The target was a GyrI-like small molecule binding domain-containing protein from Weissella.

Target sequence: MKFDIKKTAEFKATRTPKIIERPRRRVLCIDGFGDPNNDHFEEYVKAMYACAYGIKMGYKKMQADSIEGDKRDFVVPPLQGYWSISEAAQKAGTWTKDDFVFRLEIVIPDFVSSDYIQRKIDETVISKPDILRIKDVYVGDIEAVTSCHILHVGPYDTEPESFKVMNDYLIAQGYDRTSKNHREIYLGDVRKAKPENLKTILEVTVQEKMVTGS

Starting nanobody, numbered sequentially along the chain: QVQLVESGGGVVQTGDSLMLSCTVSGHTSSIYGAGWFRQTPRKQREFVAAIQNIDGLTIYGNSVKGRFTVSRDNAKNMVYLRMNSLKPEDTAVYFCAVSERIFLLRGREEDYAYWGQGTQVTVSS

Folding the sequences together gives this model.
Amino acid sequence: MKFDIKKTAEFKATRTPKIIERPRRRVLCIDGFGDPNNDHFEEYVKAMYACAYGIKMGYKKMQADSIEGDKRDFVVPPLQGYWSISEAAQKAGTWTKDDFVFRLEIVIPDFVSSDYIQRKIDETVISKPDILRIKDVYVGDIEAVTSCHILHVGPYDTEPESFKVMNDYLIAQGYDRTSKNHREIYLGDVRKAKPENLKTILEVTVQEKMVTGS
Amino acid sequence: QVQLVESGGGVVQTGDSLMLSCTVSGHTSSIYGAGWFRQTPRKQREFVAAIQNIDGLTIYGNSVKGRFTVSRDNAKNMVYLRMNSLKPEDTAVYFCAVSERIFLLRGREEDYAYWGQGTQVTVSS
Repeated sequence: MKFDIKKTAEFKATRTPKIIERPRRRVLCIDGFGDPNNDHFEEYVKAMYACAYGIKMGYKKMQADSIEGDKRDFVVPPLQGYWSISEAAQKAGTWTKDDFVFRLEIVIPDFVSSDYIQRKIDETVISKPDILRIKDVYVGDIEAVTSCHILHVGPYDTEPESFKVMNDYLIAQGYDRTSKNHREIYLGDVRKAKPENLKTILEVTVQEKMVTGS
Repeated sequence: QVQLVESGGGVVQTGDSLMLSCTVSGHTSSIYGAGWFRQTPRKQREFVAAIQNIDGLTIYGNSVKGRFTVSRDNAKNMVYLRMNSLKPEDTAVYFCAVSERIFLLRGREEDYAYWGQGTQVTVSS
């Protein structure tokens, strides 16, 4: 059976914002900084997919060689990114895209052990030394949270329109964002899509407003 | 500044569990993450676990994966390390550390700005 995380709630956003419970997830990660429009951004993406593909194909081969009845496979999930601005820019009160800091993430299914993931990362570092950022890839787990998400269709620079829709929704529902940071899930092949056809899930962590007066 | 005080160390038997606590005090508004390291007398300090404050991302050293759990209580400025299925090889001084960096990279010591004095854990066979 092939697990496809795109069938879970966190990947089924629409243009109507929705509060969801995003579960704990295991993620392949790389940390980076700077303007994502610069050519150096692709170095992070290439390293992530080299490791993700190594994990996926090695896992599929290992399952095919098994005589066990429980043969599990999975689809490599969409790339996602957790975005902030540098500590220095926060203190300065002004920023440009050069001040972005980010963690790129690819969710790996819980049934794929962290020990296996680490072995495949280490193997990929050895087999693909030409990938500049390959040694920077790591695995971690992100906690379960209450979040709000919305599907943004269009260029990344128009995301403030979708954030406004989401913020108005959160006010109406009695929720606050818990940080200025956000996660983006990049749907489809961003290298081939026209800017107006880009699809990005925007996710923010939220909590219910406390009722005062107790 | 920021001050860290570890507690909960002690002498336990192989297979036991133990929970370490780290109280973080002072100017904590600039702290974005916390980690645990350990050291034996003959070896360099080894990364054990880390947790980021902003989204709870956790990272574990290979020797402790599946046995140890790092967690936090940001309201109390506390960081915890629950250690299960302890082995003699886990005997070490355990240090809590915190980072002013928004992201923590793979448990590198230079990313941690403030360190506790350590607490001894001894696991008997």

All structures, and all judgments of whether binding rose or fell, came from computation rather than measurement.

## Mutant 1: F103->I

Binder F103, in CDR3, lay against the target's strand residues D31, Y82, V101, F102 and R103. With F103->I, predicted binding was greatly diminished. No reliable bound arrangement emerged. The smaller, branched isoleucine probably could not cover the surface that the flat ring had spanned.

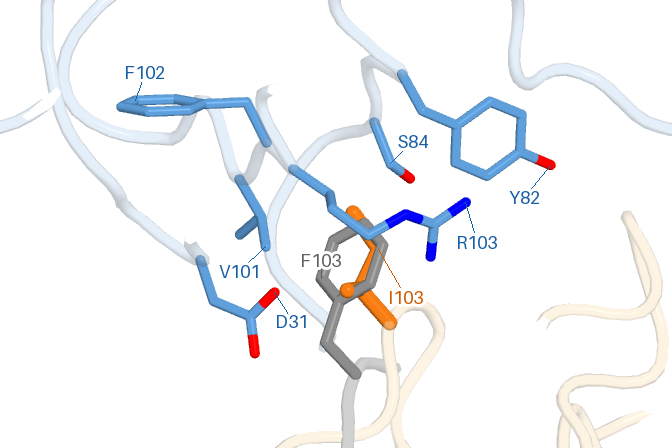
F103->I near target D31, Y82, V101, F102 and R103, with the old side chain gray, the new one orange and target residues blue. The close-ups each come from a single predicted structure, whose polar contacts are dashed; the discussion ignores those that don't recur across predictions.

## Mutant 2: L57->V

The substitution L57->V shortened a CDR2 leucine that rested on target R103 and I142. The predicted outcome was a steep decline. The mutant could not be placed on the target with confidence, which suggested that this site needed leucine's reach as well as its hydrophobicity.

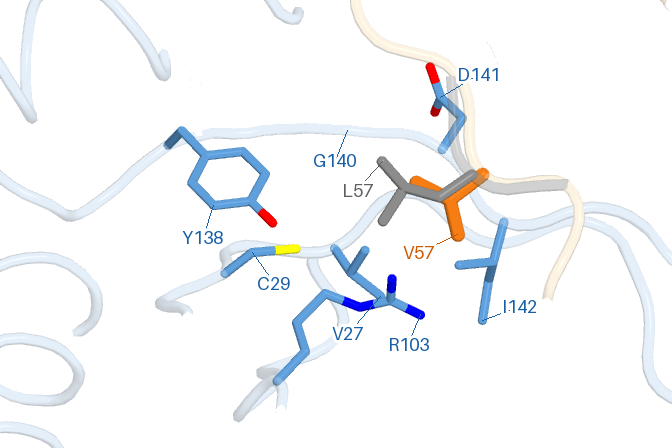
L57->V, overlaid on the incumbent's pose, near target R103, Y138, G140 and I142.

## Mutant 3: S99->T

Binder S99, in CDR3, had no lasting contact with the target. With S99->T present, the modelled hold tightened, and this mutant became the incumbent. Threonine made no steady contact either, although binder L57 now also touched target G140. The added methyl may have steadied the loop, but the contacts did not establish a cause.

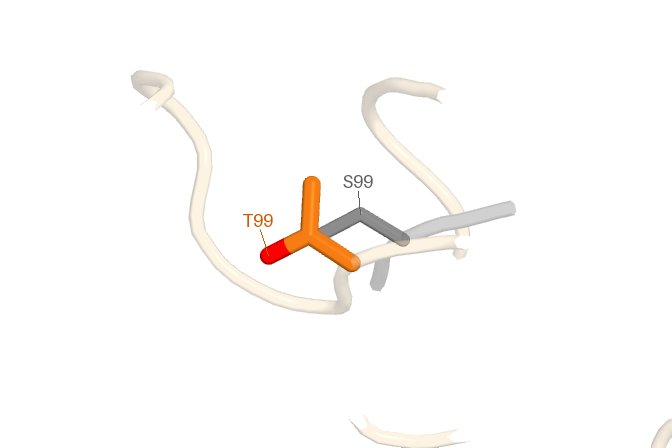
S99->T, with no target residue close enough to be drawn.

## Mutant 4: I102->Q

In CDR3, binder I102 leaned on target S84 and E87 and hydrogen-bonded to E87 through its own backbone. Predicted affinity after I102->Q was reduced, and the incumbent stayed. Glutamine hydrogen-bonded to target S84 and to the backbone of I85 and E87, and touched S86. In this background, the new bonds may not have repaid the cost of stripping water from a polar group.

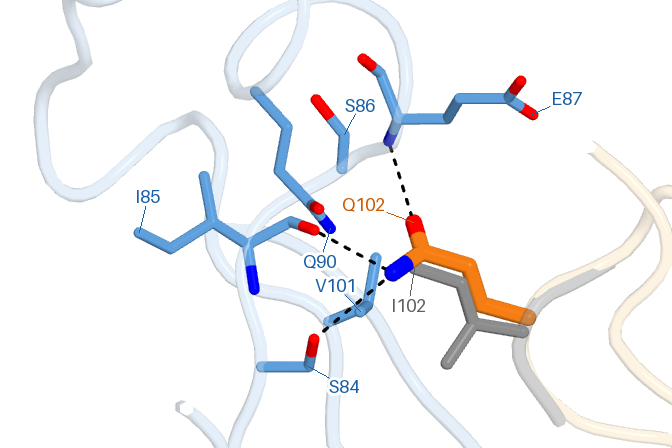
I102->Q near target S84, I85, S86 and E87.

## Mutant 5: F103->E

Next, F103->E put an acid in place of the binder ring that covered target D31, Y82 and V101 through R103. Computed binding was sharply diminished. No convincing complex formed. Glutamate removed the nonpolar surface and would have brought a negative charge near target D31, both plausible penalties.

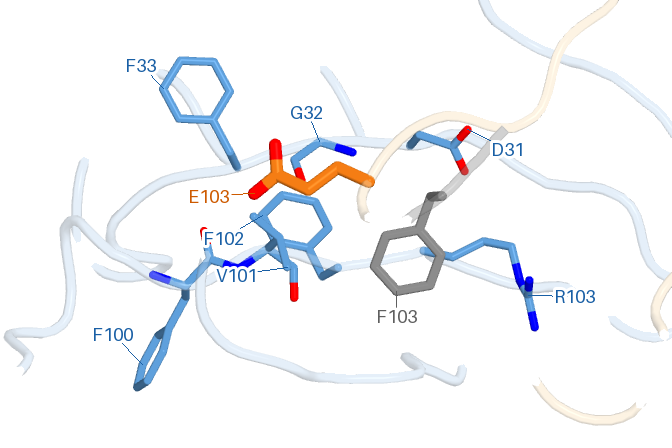
F103->E, overlaid on the incumbent's pose, near target D31, V101, F102 and R103.

## Mutant 6: S30->Y, Q52->H, I102->Q, R106->K

Four binder positions changed together. S30 in CDR1 had no steady partner, Q52 in CDR2 hydrogen-bonded to target R103, and I102 sat on target S84 and E87. R106 in CDR3 lay on target Y138 and formed a salt bridge with D136. The predicted outcome was an improvement, and all four substitutions were carried forward.

Y30 reached target E87, while H52 only grazed Y82, on which binder I54 no longer packed. Q102 made the same hydrogen bonds as in mutant 4 and also touched target V101. K106 lay against target D136 and Y138 and bonded to the backbone of K135. Since I102->Q alone had been unfavorable, it was either helped or outweighed by its companions, and this mutant could not apportion the credit.

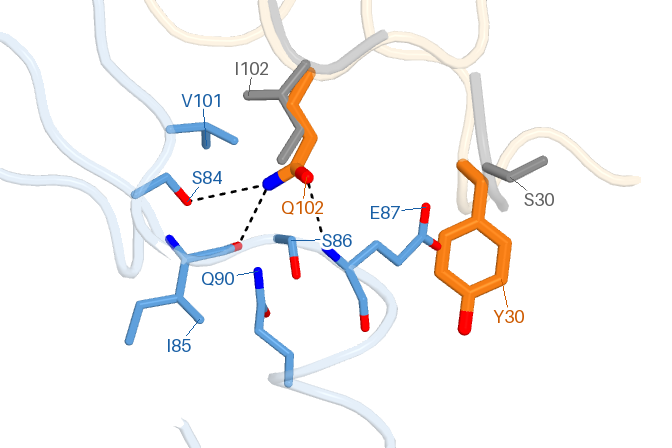
I102->Q and S30->Y near target S84, I85, E87 and V101.

## Mutant 7: Y30->Q, G56->H, L57->N, E100->P

Binder Y30 rested on target E87, which E100 in CDR3 only brushed. In CDR2, G56 skirted target D141 and E143, and L57 nestled among R103, Y138, G140, D141 and I142. With all four substitutions present, the predicted hold loosened drastically. No dependable pose remained. Making position 57 polar was a reasonable suspect, given mutant 2, but no substitution was isolated.

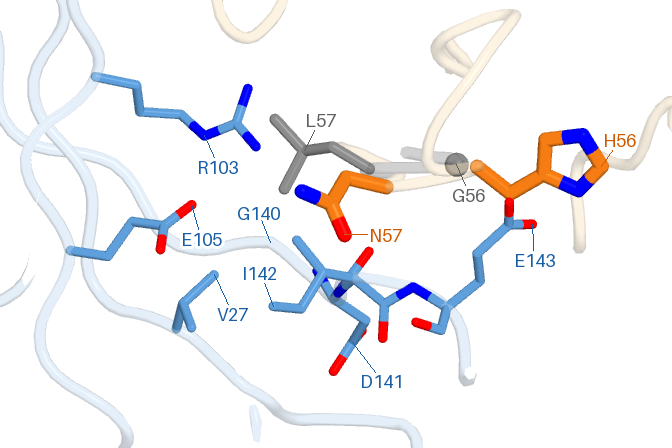
L57->N and G56->H, overlaid on the incumbent's pose, near target R103, G140, D141, I142 and E143.

## Mutant 8: D55->Y

Binder D55, in CDR2, formed salt bridges with target R103 and R183, touched Y82 and shared a backbone hydrogen bond with E143. It also sat near the like charge of target E105. Predicted affinity after D55->Y was greatly reduced. The binding mode became uncertain. Losing both salt bridges and adding a bulky ring probably outweighed any relief from repulsion.

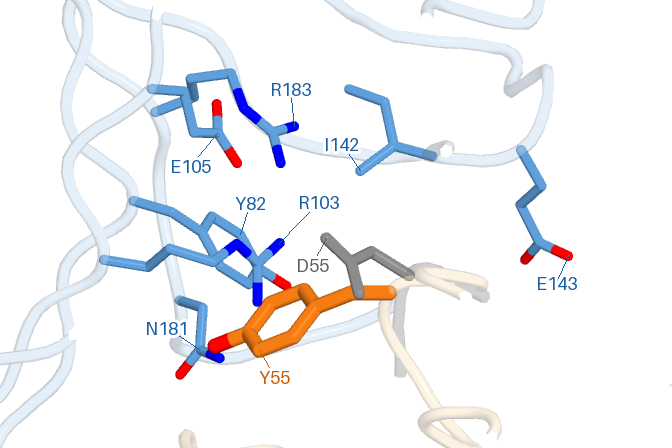
D55->Y, overlaid on the incumbent's pose, near target Y82, R103, E105 and R183.

## Mutant 9: I54->F, T58->F, F103->I, L104->M

In CDR2, binder I54 lightly touched target Y82, E143, S179 and N181, and T58 paired backbones with D141. In CDR3, F103 covered target D31, Y82, S84, V101 and F102, while L104 grazed D31. Together, the substitutions greatly diminished modelled binding.

F54 met target S179, and F58 kept the backbone bond while adding contacts with R24, D141 and E143. I103 touched target Y82, S84, V101 and R103 but missed D31 and F102, and M104 stayed peripheral. Binder G56 and Q102 gained hydrogen bonds, whereas Y30 and L57 lost packing. F103->I had been costly alone and probably contributed here.

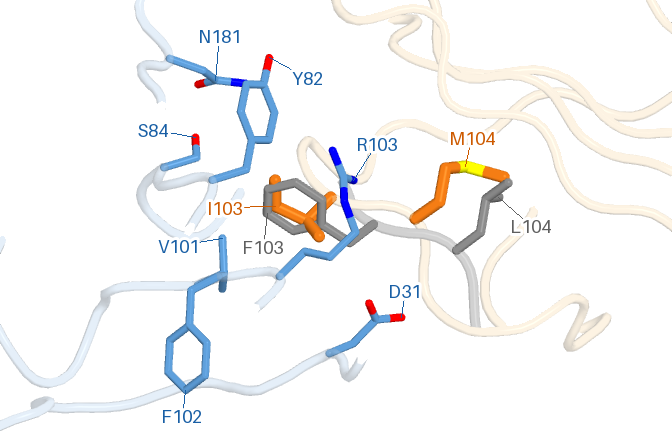
F103->I and L104->M near target D31, Y82, S84, V101 and R103.

## Mutant 10: K106->R

The substitution K106->R restored the original residue where the binder's lysine touched target D136 and Y138 and bonded to the K135 backbone. The computed outcome was a decline, so lysine stayed. Arginine regained the D136 salt bridge and kept Y138 but lacked the backbone bond. The slimmer lysine apparently fitted better, and may have supplied part of the gain in mutant 6.

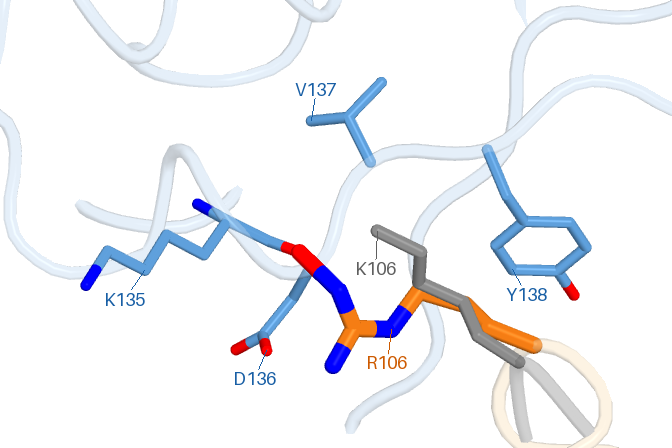
K106->R near target K135, D136 and Y138.

## Mutant 11: Y32->H

Binder Y32, in CDR1, made only glancing contact with E87 on a target helix. With Y32->H present, the predicted hold loosened. Histidine gained a hydrogen bond to E87, so the contacts did not explain the decline. The larger tyrosine may have helped support the binder's loops.

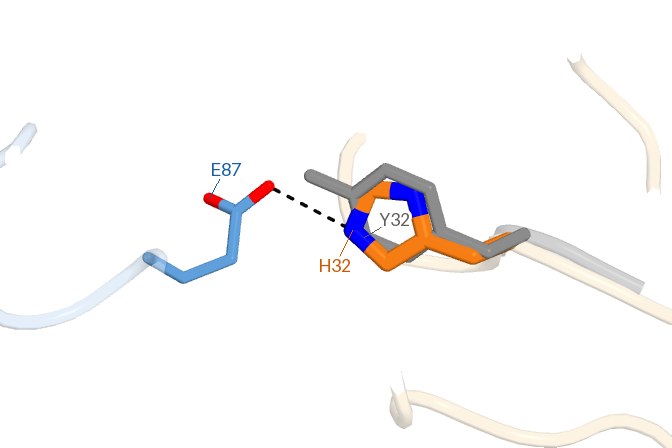
Y32->H beside target E87.

## Mutant 12: G56->E

Binder G56 lay at the edge of target D141 and E143, between the closely engaged D55 and L57. Predicted affinity after G56->E was sharply reduced. The glutamate pressed against target E143, which lost its salt bridge to the binder's framework R72. Charge repulsion was a likely cause, and the turn may also have needed glycine's backbone freedom.

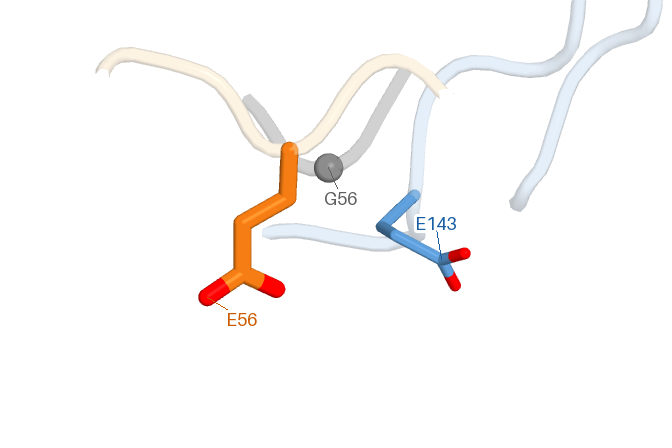
G56->E beside target E143.

## Mutant 13: F103->L

Here F103->L was examined, keeping a hydrophobic binder side chain over target D31, Y82, S84, V101 and F102. Predicted binding was diminished. Leucine retained all these contacts except D31, and binder Q102 lost its bond to the target E87 backbone. Leucine seemed a closer stand-in than isoleucine, though still too small to replace the ring.

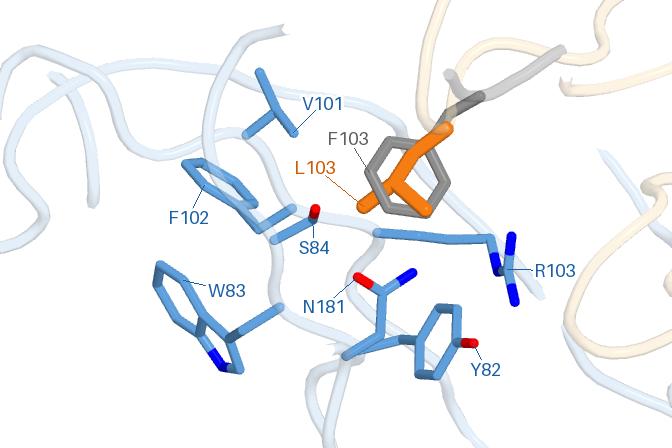
F103->L near target Y82, S84, V101 and F102.

## Mutant 14: F103->Y

The substitution F103->Y added a hydroxyl to the binder ring lying on that same target patch. The modelled outcome was a decline. Tyrosine kept target D31 and V101 but lost Y82, S84 and F102. The hydroxyl probably displaced the ring, so aromatic character alone seemed insufficient.

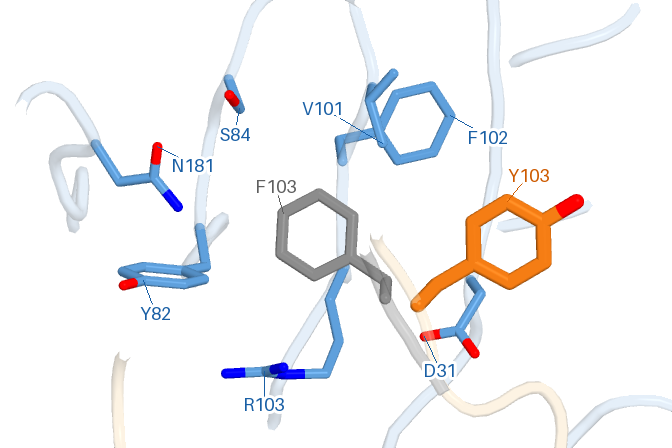
F103->Y near target D31, Y82, S84, V101 and F102.

## Mutant 15: L104->K

Binder L104, in CDR3, scarcely reached target D31. With L104->K present, the predicted hold tightened, and this mutant became the incumbent. Lysine was just as peripheral. Binder Q102 gained a hydrogen bond to target N181, giving up S86 and its bonds to the I85 and E87 backbone. A positive charge near D31, or the loss of an exposed hydrophobic group, may have helped, but no salt bridge appeared.

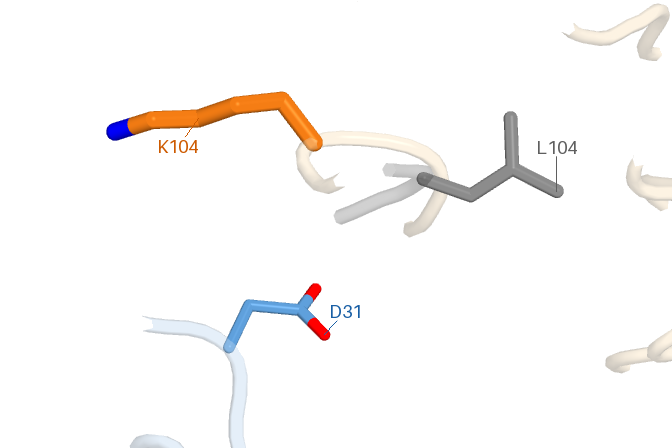
L104->K beside target D31.

## Mutant 16: I54->F, D55->A, L57->I, L105->I

Binder I54 and L105 were marginal, brushing the target around Y82 and D31 respectively. D55 bridged target R103 and R183, and L57 lay among R103, Y138 and G140 through I142. Predicted affinity after the four substitutions was greatly reduced. No trustworthy pose was found. Removing the charge at 55 and reshaping 57 were the likeliest causes, though neither was tested separately.

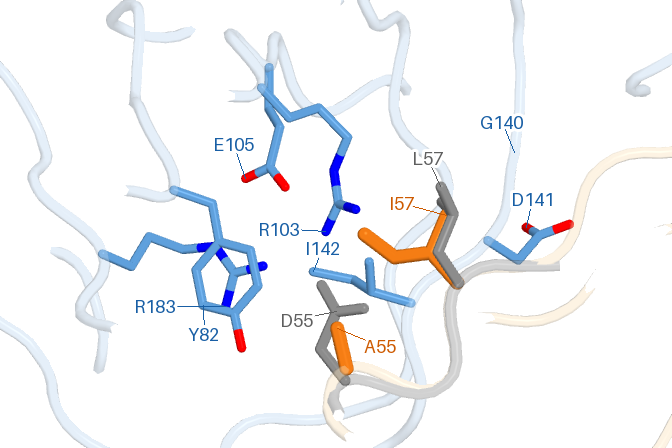
L57->I and D55->A, overlaid on the incumbent's pose, near target Y82, R103, I142 and R183.

## Mutant 17: K106->T

Binder K106 now rested on target Y138 alone. With K106->T, computed binding was greatly diminished. Threonine found no steady partner and was presumably too short to reach the ring. Binder D55 lost its backbone bond to target E143, and framework N62 and K65 let go of Q118. A new salt bridge from K65 to target D115 and regained Q102 contacts did not compensate.

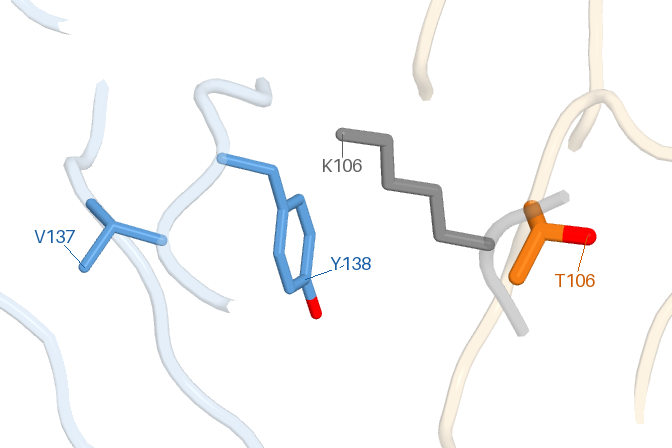
K106->T near target V137 and Y138.

## The resulting design

Mutant 15 was the best overall, with far better predicted binding than the start. It carried S30->Y, Q52->H, S99->T, I102->Q, L104->K and R106->K.

Final sequence: QVQLVESGGGVVQTGDSLMLSCTVSGHTSYIYGAGWFRQTPRKQREFVAAIHNIDGLTIYGNSVKGRFTVSRDNAKNMVYLRMNSLKPEDTAVYFCAVTERQFKLKGREEDYAYWGQGTQVTVSS

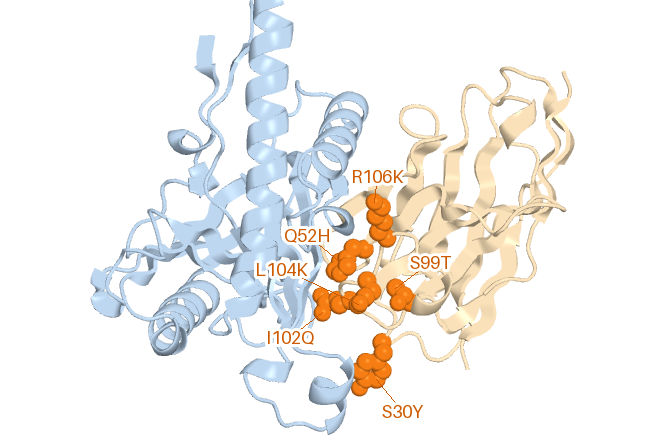
The final complex, with the target pale blue, the binder pale orange and side chains that differ from the start as orange spheres.

## What the predictions favored

The predictions favored a binder anchored on the target's strands by CDR2 and CDR3. Binder position 103 needed phenylalanine over target D31, Y82, S84 and V101 through R103, since smaller, charged and hydroxylated replacements all fared worse. Position 55 favored aspartate between target R103 and R183, and position 57 a full-length leucine against R103, Y138 and G140 through I142. Position 106 favored a long side chain on target Y138, with lysine ahead of arginine.

Around these anchors, binder T58 paired backbones with target D141, Q102 bonded to S84 and N181, and Y30 and Y32 met the helix bearing E87, Q90 and K91. Threonine at 99 and lysine at 104 helped with little or no direct contact.

The predictions argued against shortening the anchors, or replacing binder G56 with an acid beside target E143. They also warned against trusting a new hydrogen bond or salt bridge by itself, as several mutants gained one and still fell behind.